Engineer: The target is a toxin from Lachnospiraceae: MEVIIIKSTKDDIQFSTGYLMLDLDYDTSDIVERLKELTLAEYSETLIDKDDSNPPLLFVFGKSIDNKLVYIKLKIKGNTSKKILCLSFHYARHNMNFPYK

The starting nanobody, numbered sequentially along its chain, is: EVQLVESGGGVVQPGRSLRLSCAASGFTLSKHPMHWVRQAPGKGLEWIGNIHVKGSTFYNPSLKSLVTISRDDSTNTLYLQMNSLRAEDTAIYYCAREGAPGGDDDRGGLSLYWGKGTLVTVSS

This is the structural model for those sequences.
């Protein structure tokens, strides 16, 4: 499984991937391991990506790490050799809903 | 109340064609971008394509030659035409309307209002 981490920035630094990585002493392999742990119960919602429609589906998960909710947004690319783009991995700003929990 | 009800699913033989319908109520279908999405047993959701308000269509490149999306504004109905069906096309097929902005960061997206789904089984 190939995973690409996109480190997006926000107005509030505390909701950036870089802040989370520093706070948890994470490198990208730690993020990949947390992505491998995702379950259906942690699934939150599916969104349409208005910035890149190839493919347009975004899968949102919420994972509790050290008693803090982490917002995770993924895009799955490729038909034969699956690639996971991790577009978001940061502390959540808001509570999340989990339809399968 | 916004409702989307898919129909036209069932058991079909490989190589056949099938047209699915999505009846919309509680809103005018042609005023919203609409999507078709499917989920094969034990798999994740796969986007099929969409139709925009002005009628232009876009498709998943892996499915583009096999599917056509259309709508009939007079009956408020969305269609998915599928050709040359294969066993791997067995799935629950959903229509979906774009909703409000969602997401928790600057790369947000649009939420979806989902239909109930219709099962297509491609089996010999």
């Amino acid at each position: 499984m190939e995973v690409i981490i996109i480190k997006s920035t926000k107005d509030d630094i505390q909701f950036s991937t870089g802040y989370l990585m520093l706070d948890l002493d994470y490198d990208t392999s730690d993020i990949v391991e947390r992505l491998k742990e995702l379950t259906l119960a942690e699934y939150s919602e599916t969104l349409i990506d208005k910035d890149d429609s190839n493919p347009p589906l975004l899968f949102v998960f919420g994972k509790s790490i050290d008693n803090k909710l982490v917002y995770i947004k993924l895009k799955i690319k490729g038909n034969t050799s699956k690639k996971i783009l991790c577009l978001s991995f940061h502390y959540a700003r808001h509570n999340m809903n989990f339809p399968y929990k | 109340e916004v409702q989307l009800v898919e129909s036209g699913g069932g058991v079909v033989q490989p190589g056949r064609s099938l047209r699915l319908s999505c009846a919309a109520s509680g809103f005018t279908l042609s005023k919203h971008p609409m999507h078709w999405v499917r989920q094969a047993p034990g798999k994740g959701l796969e986007w099929i394509g969409n139709i925009h308000v002005k009628g232009s269509t876009f498709y998943n490149p892996s499915l583009k030659s096999l599917v056509t999306i259309s709508r009939d504004d007079s009956t408020n109905t969305l269609y998915l035409q599928m050709n040359s069906l294969r066993a791997e096309d067995t799935a629950i097929y959903y229509c979906a309307r774009e909703g409000a902005p969602g997401g928790d960061d600057d790369r947000g997206g649009l939420s979806l209002y989902w239909g109930k789904g219709t099962l297509v089984t491609v089996s010999s």

Analyst: All structures and binding effects here come from computed models of the complex, not from measurement.

Engineer: The first design puts D104N, R107G and G109D into the binder's CDR3. What happens?

Analyst: D104 hydrogen-bonds to target Y71, R93 and H94, R107 forms salt bridges with target D49 and D51, and G109 grazes target L47 and I48. Together the edits are predicted to impair binding severely. No reliable pose emerges, so the blame cannot be divided, and the starting design remains the template.

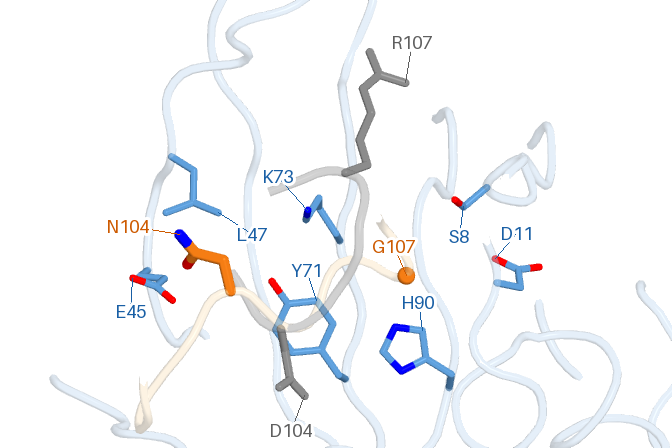
D104N and R107G near target Y71, K73 and H90, with old side chains gray, new ones orange and target residues blue. Each close-up shows one of several predicted models, with close polar atoms joined by dashes; only those that persist from model to model count as bonds in the text.

Engineer: What about E98D, which shortens the CDR3 side chain paired with target K50?

Analyst: The predicted effect is strongly negative, with no dependable pose. The charge is unchanged, so aspartate may simply lack the reach for that salt bridge.

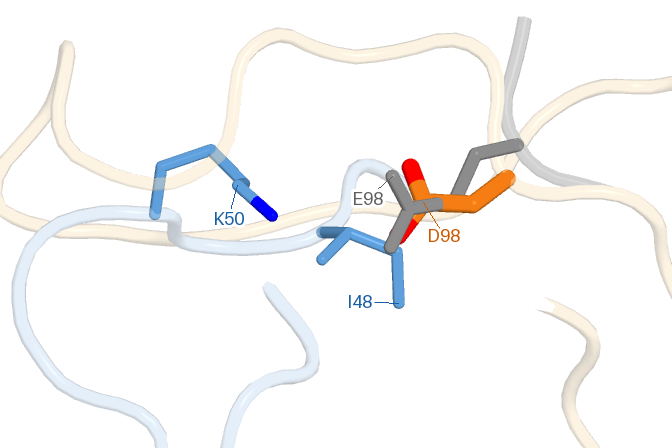
E98D overlaid on the template's pose, beside target I48 and K50.

Engineer: And R107G alone, removing the arginine that pairs with target D49 and D51?

Analyst: Predicted binding is about unchanged, and the template stays. The glycine only brushes target K50, but the pose shifts and binder D104 gains a salt bridge with target K73, which may compensate.

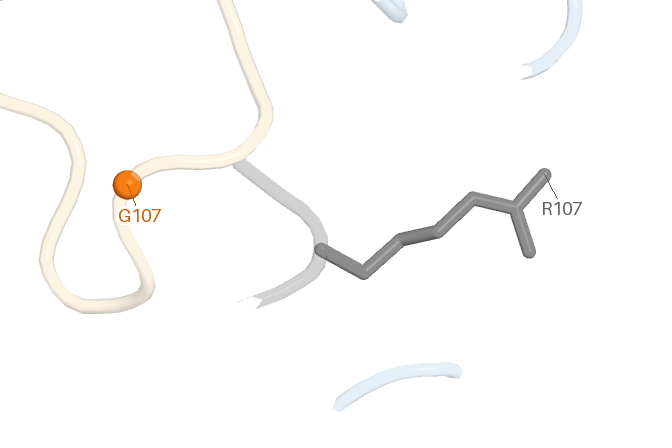
R107G, with the old binder overlaid on the new pose.

Engineer: L112 in CDR3 rests against target I48. How does L112N fare?

Analyst: It is expected to be a much weaker binder and cannot be placed with confidence. A polar amide is probably a poor substitute for leucine against that hydrophobic strand residue.

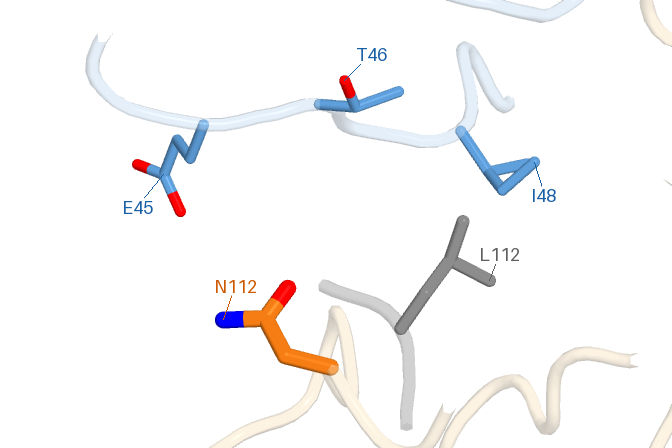
L112N overlaid on the template's pose, near target E45, T46 and I48.

Engineer: What does T28I do, at a CDR1 position with no consistent target contact?

Analyst: The predicted effect is neutral, so it is not kept. Isoleucine finds no lasting partner either.

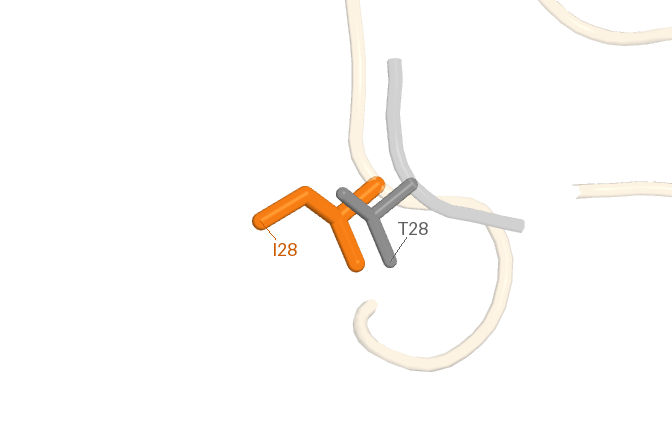
T28I, with no target residue near enough to draw.

Engineer: Next come G102L, D104S and R107E together.

Analyst: G102 skims target L47, D104 bonds to target Y71, R93 and H94, and R107 pairs with target D49 and D51. This design is predicted to impair binding greatly, and its pose is uncertain. Glutamate could be repelled by those aspartates, though the other edits may also matter.

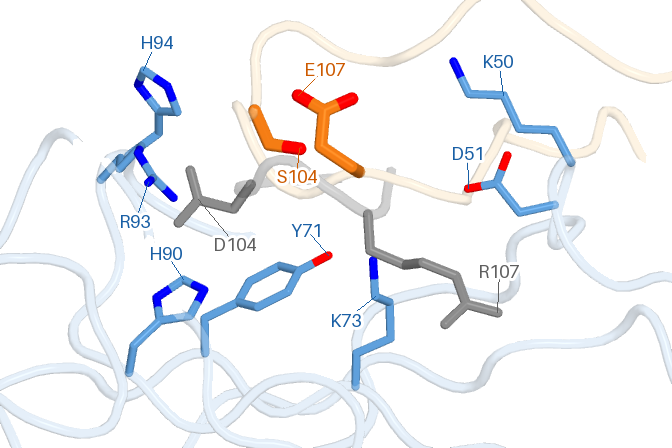
D104S and R107E among target D51, Y71, K73, R93 and H94.

Engineer: How about G103L, G108Y and L110W?

Analyst: G103 lightly touches target E45, L47 and Y71, and G108 target L58 and K73. L110 lies against target K50 and bonds backbone to backbone with target I48. A far weaker binder is expected, with no trustworthy pose. All the edits add bulk, which may crowd the interface or reshape the loop.

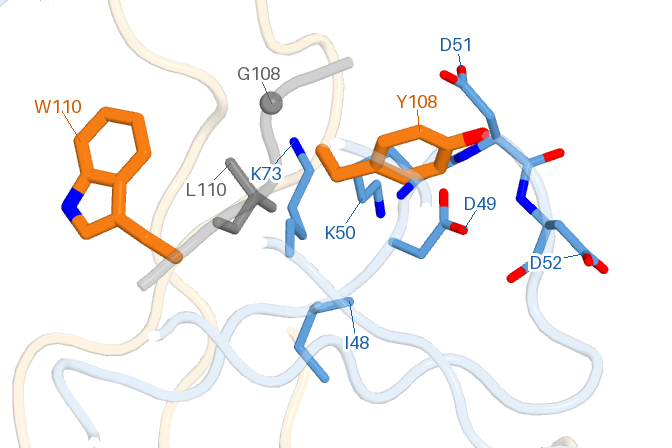
G108Y and L110W overlaid on the template's pose, near target I48, K50 and K73.

Engineer: And D105P with G108M and S111D?

Analyst: D105 has a salt bridge to target K73 and hydrogen bonds to target S88 and H90. G108 brushes target L58 and K73, and S111 target T46 and L47. The predicted effect is heavily negative, leaving no clear pose. Proline removes the charge and restricts the backbone, a plausible cause but not an isolated one.

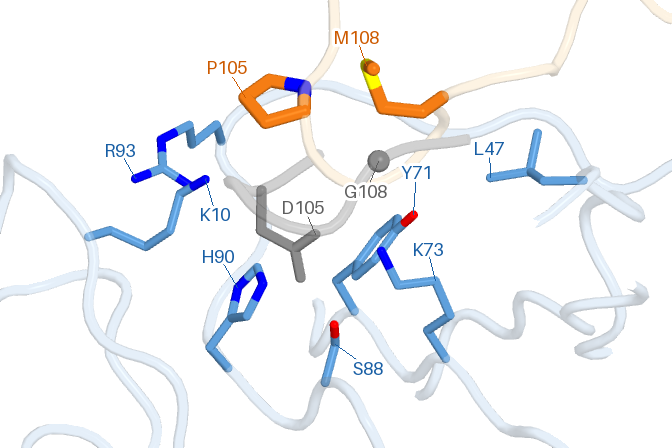
D105P and G108M overlaid on the template's pose, near target K73, S88 and H90.

Engineer: What follows from G102I, D104W and L110Q?

Analyst: These replace the glycine near target L47, the aspartate bonded to target R93 and H94, and the leucine against target K50. They are predicted to impair binding sharply. Without a reliable pose, I can only suggest that tryptophan fits badly where a small polar residue sits.

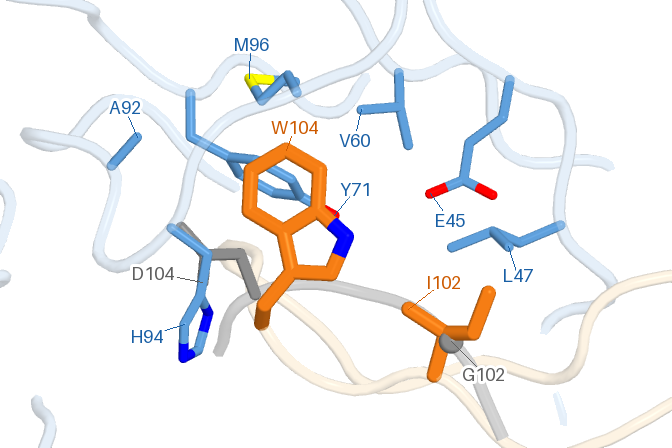
D104W and G102I overlaid on the template's pose, near target L47, Y71 and H94.

Engineer: Binder D106 only just reaches target K10. What about D106S?

Analyst: It is predicted to improve binding and becomes the template. S106 settles against target K10 and hydrogen-bonds to target D11 through both backbone and side chain, while binder D104 gains contact with target H90. A neutral hydroxyl probably approaches the acidic D11 more easily than aspartate can.

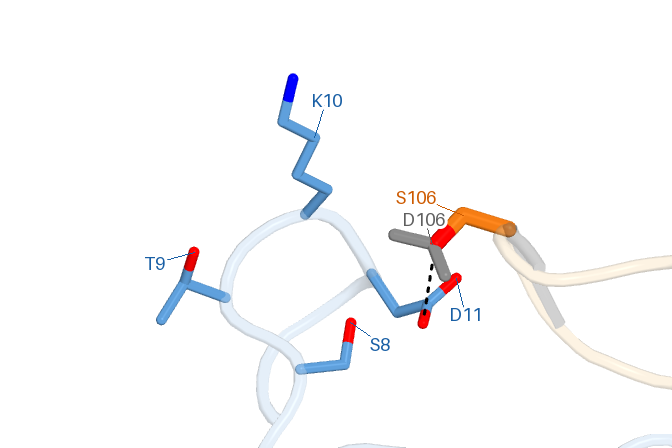
D106S beside target S8, T9, K10 and D11.

Engineer: On that template, what do H35I, S106H and L110W do?

Analyst: H35 in CDR1 leans on target I48, S106 bonds to target D11, and L110 meets target I48 and K50. The design is expected to be a much weaker binder, with no settled pose. L110W recurs in a large predicted loss, but again in company, so the cause is unresolved.

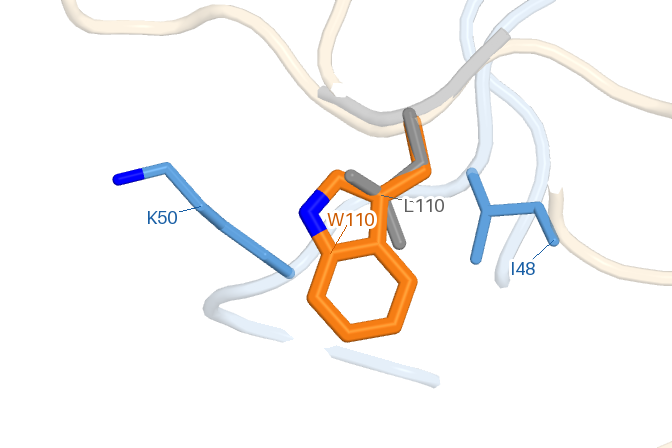
L110W beside target I48 and K50.

Engineer: Then G102E, G103N and D104N?

Analyst: Both glycines graze target L47, G103 also nears target E45 and Y71, and D104 engages target Y71, H90 and the A92 to H94 loop. The predicted effect is positive, and all three edits join the template. E102 lies against target L47 and hydrogen-bonds to Y71, despite the nearby negative E45. N103 brushes target R93 and H94, and N104 bonds to their backbones. So position 104 apparently needs no charge here, though no edit can be credited alone.

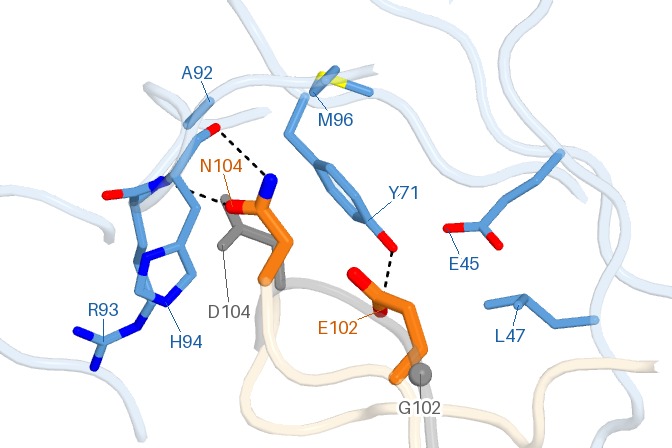
D104N and G102E among target E45, L47, Y71, R93 and H94.

Engineer: S106 still bonds to target D11. What if S106D restores the aspartate?

Analyst: That is predicted to impair binding greatly, so serine stays. D106 gains a salt bridge with target K10 but no longer bonds to D11. Binder D105 also loses its hydrogen bond to target H90, and N104 its contact with target A92. Adjacent aspartates near the target's D11 may unsettle the loop.

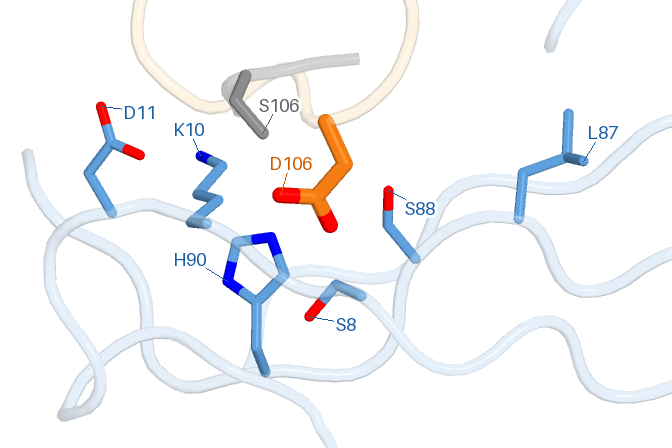
S106D near target K10, D11, S88 and H90.

Engineer: How do N104V, R107K and G108W fare?

Analyst: N104 bonds to the backbone of target R93 and H94. R107 now holds only a backbone hydrogen bond to target K73, which G108 grazes. The predicted effect is strongly negative, and no convincing pose appears. Valine's side chain cannot hydrogen-bond and tryptophan may be too bulky, but their effects are inseparable.

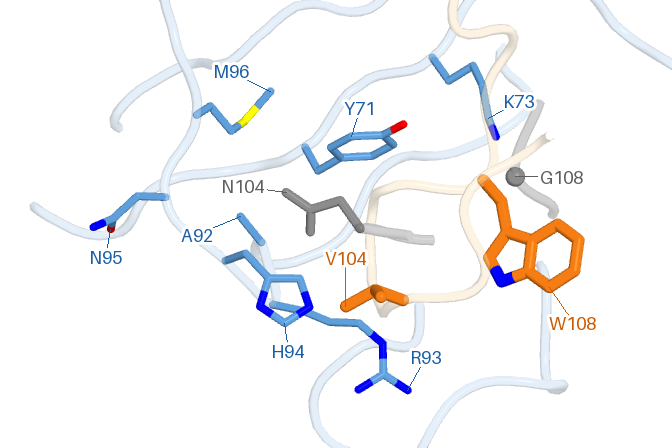
N104V and G108W overlaid on the template's pose, near target Y71, K73, R93 and H94.

Engineer: What about E102D, G109N and L110V?

Analyst: E102 contacts target L47 and Y71, G109 skims target L47, I48, L58 and K73, and L110 meets target I48 and K50. This is expected to be a weaker binder. Yet D102 adds a salt bridge with target K73, N109 presses on target L47, L58 and K73, and V110 keeps leucine's contacts. Binder R107 loses its backbone bond to target K73, while G108 gains one to target K50. The contacts do not readily explain the decline.

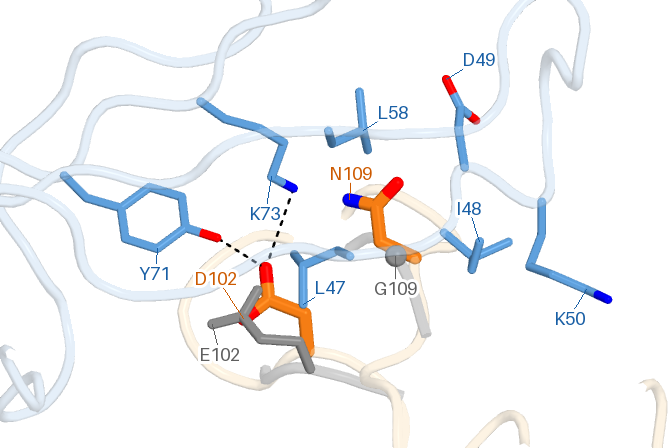
E102D and G109N among target L47, L58, Y71 and K73.

Engineer: And D105N, G109V and L110M?

Analyst: D105 pairs with target K73 and bonds to S88 and H90, while G109 and L110 run along the target strand at I48. The edits are predicted to impair binding severely, with the pose unresolved. Losing the acid facing K73 could contribute, as could crowding at position 109.

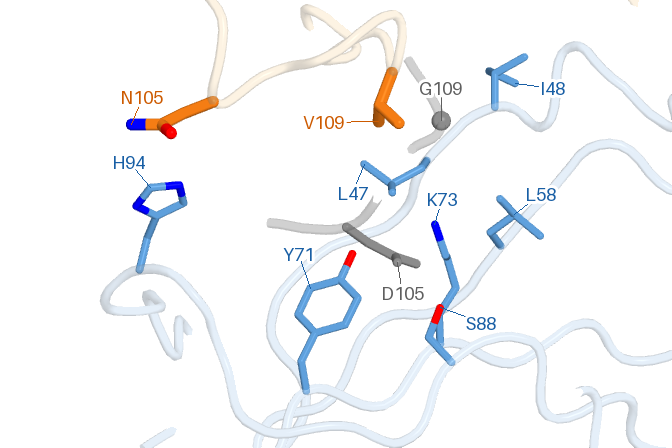
D105N and G109V overlaid on the template's pose, near target I48, L58, K73 and S88.

Engineer: What does L110V do alone, where leucine meets target I48 and K50?

Analyst: It is expected to bind about equally well, and the template keeps leucine. Valine preserves the backbone bond and the K50 contact, and adds packing against I48. That points to E102D, G109N or the combination as the source of the earlier decline.

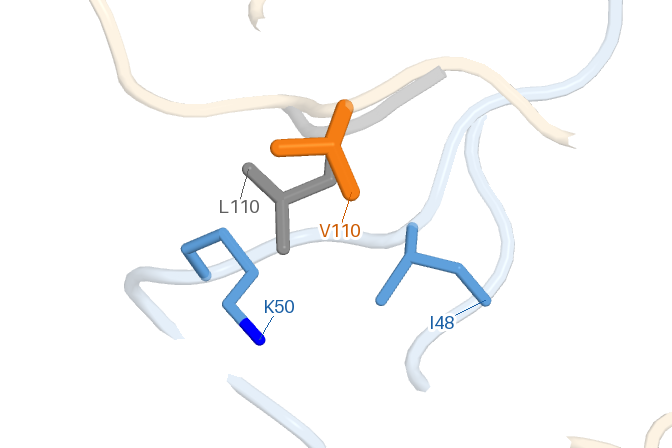
L110V against target I48 and K50.

Engineer: How about D105G, S106D and G108R?

Analyst: D105 engages target Y71, K73, S88 and H90, S106 bonds to target D11, and G108 hardly reaches target K73. This design is expected to be a stronger binder and becomes the template. G105 bonds through its backbone to target R93, and D106 takes over the salt bridge to target K73 while touching K10. R108 forms salt bridges with target D49 and D51, contacts L87 and bonds to the backbone of K50, despite the positive K75 nearby. Removing D105 may be what lets D106 fit, although the edits share the credit.

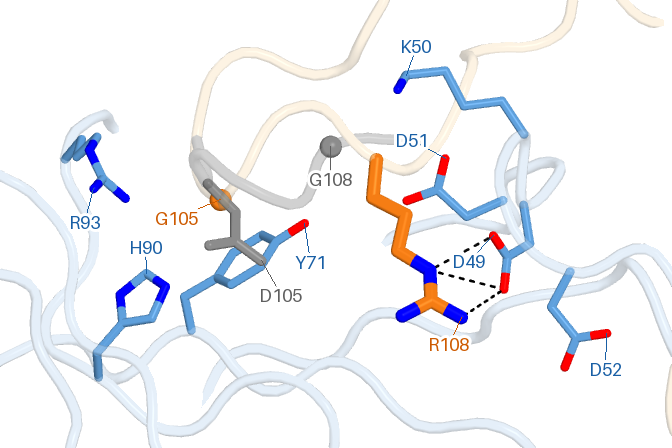
D105G and G108R among target D49, K50, D51, H90 and R93.

Engineer: Which design is best overall?

Analyst: That one, which is predicted to bind far better than the start, with a confidently modelled interface. It carries G102E, G103N, D104N, D105G and G108R, with position 106 back at aspartate: EVQLVESGGGVVQPGRSLRLSCAASGFTLSKHPMHWVRQAPGKGLEWIGNIHVKGSTFYNPSLKSLVTISRDDSTNTLYLQMNSLRAEDTAIYYCAREGAPENNGDRRGLSLYWGKGTLVTVSS

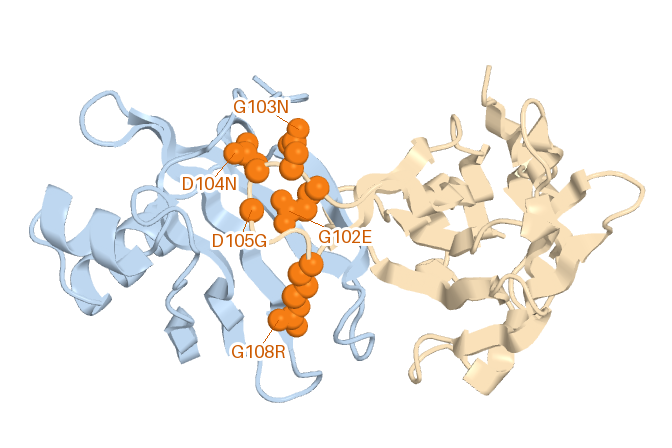
The final complex, with the target pale blue, the binder pale orange and side chains that differ from the start as orange spheres.

Engineer: So what does this target want from a binder?

Analyst: The predictions favor packing over target T46, I48, P56 and L57, supplied by binder H35, L45, W47, L112 and W114. Position 112 does better hydrophobic, and leucine or valine at 110 supports the backbone bond to target I48.

Elsewhere they favor a polar CDR3 with matched charges: E102 and D106 facing target K73, and R108 facing target D49 and D51. N103, N104 and G105 supply hydrogen bonds to the target loop at R93 and H94.

They disfavor shortening binder E98, at least in the starting design, and placing aspartates at both 105 and 106. Large aromatics at 104, 108 or 110 and replacements for G109 also look risky, though that evidence comes only from combined edits.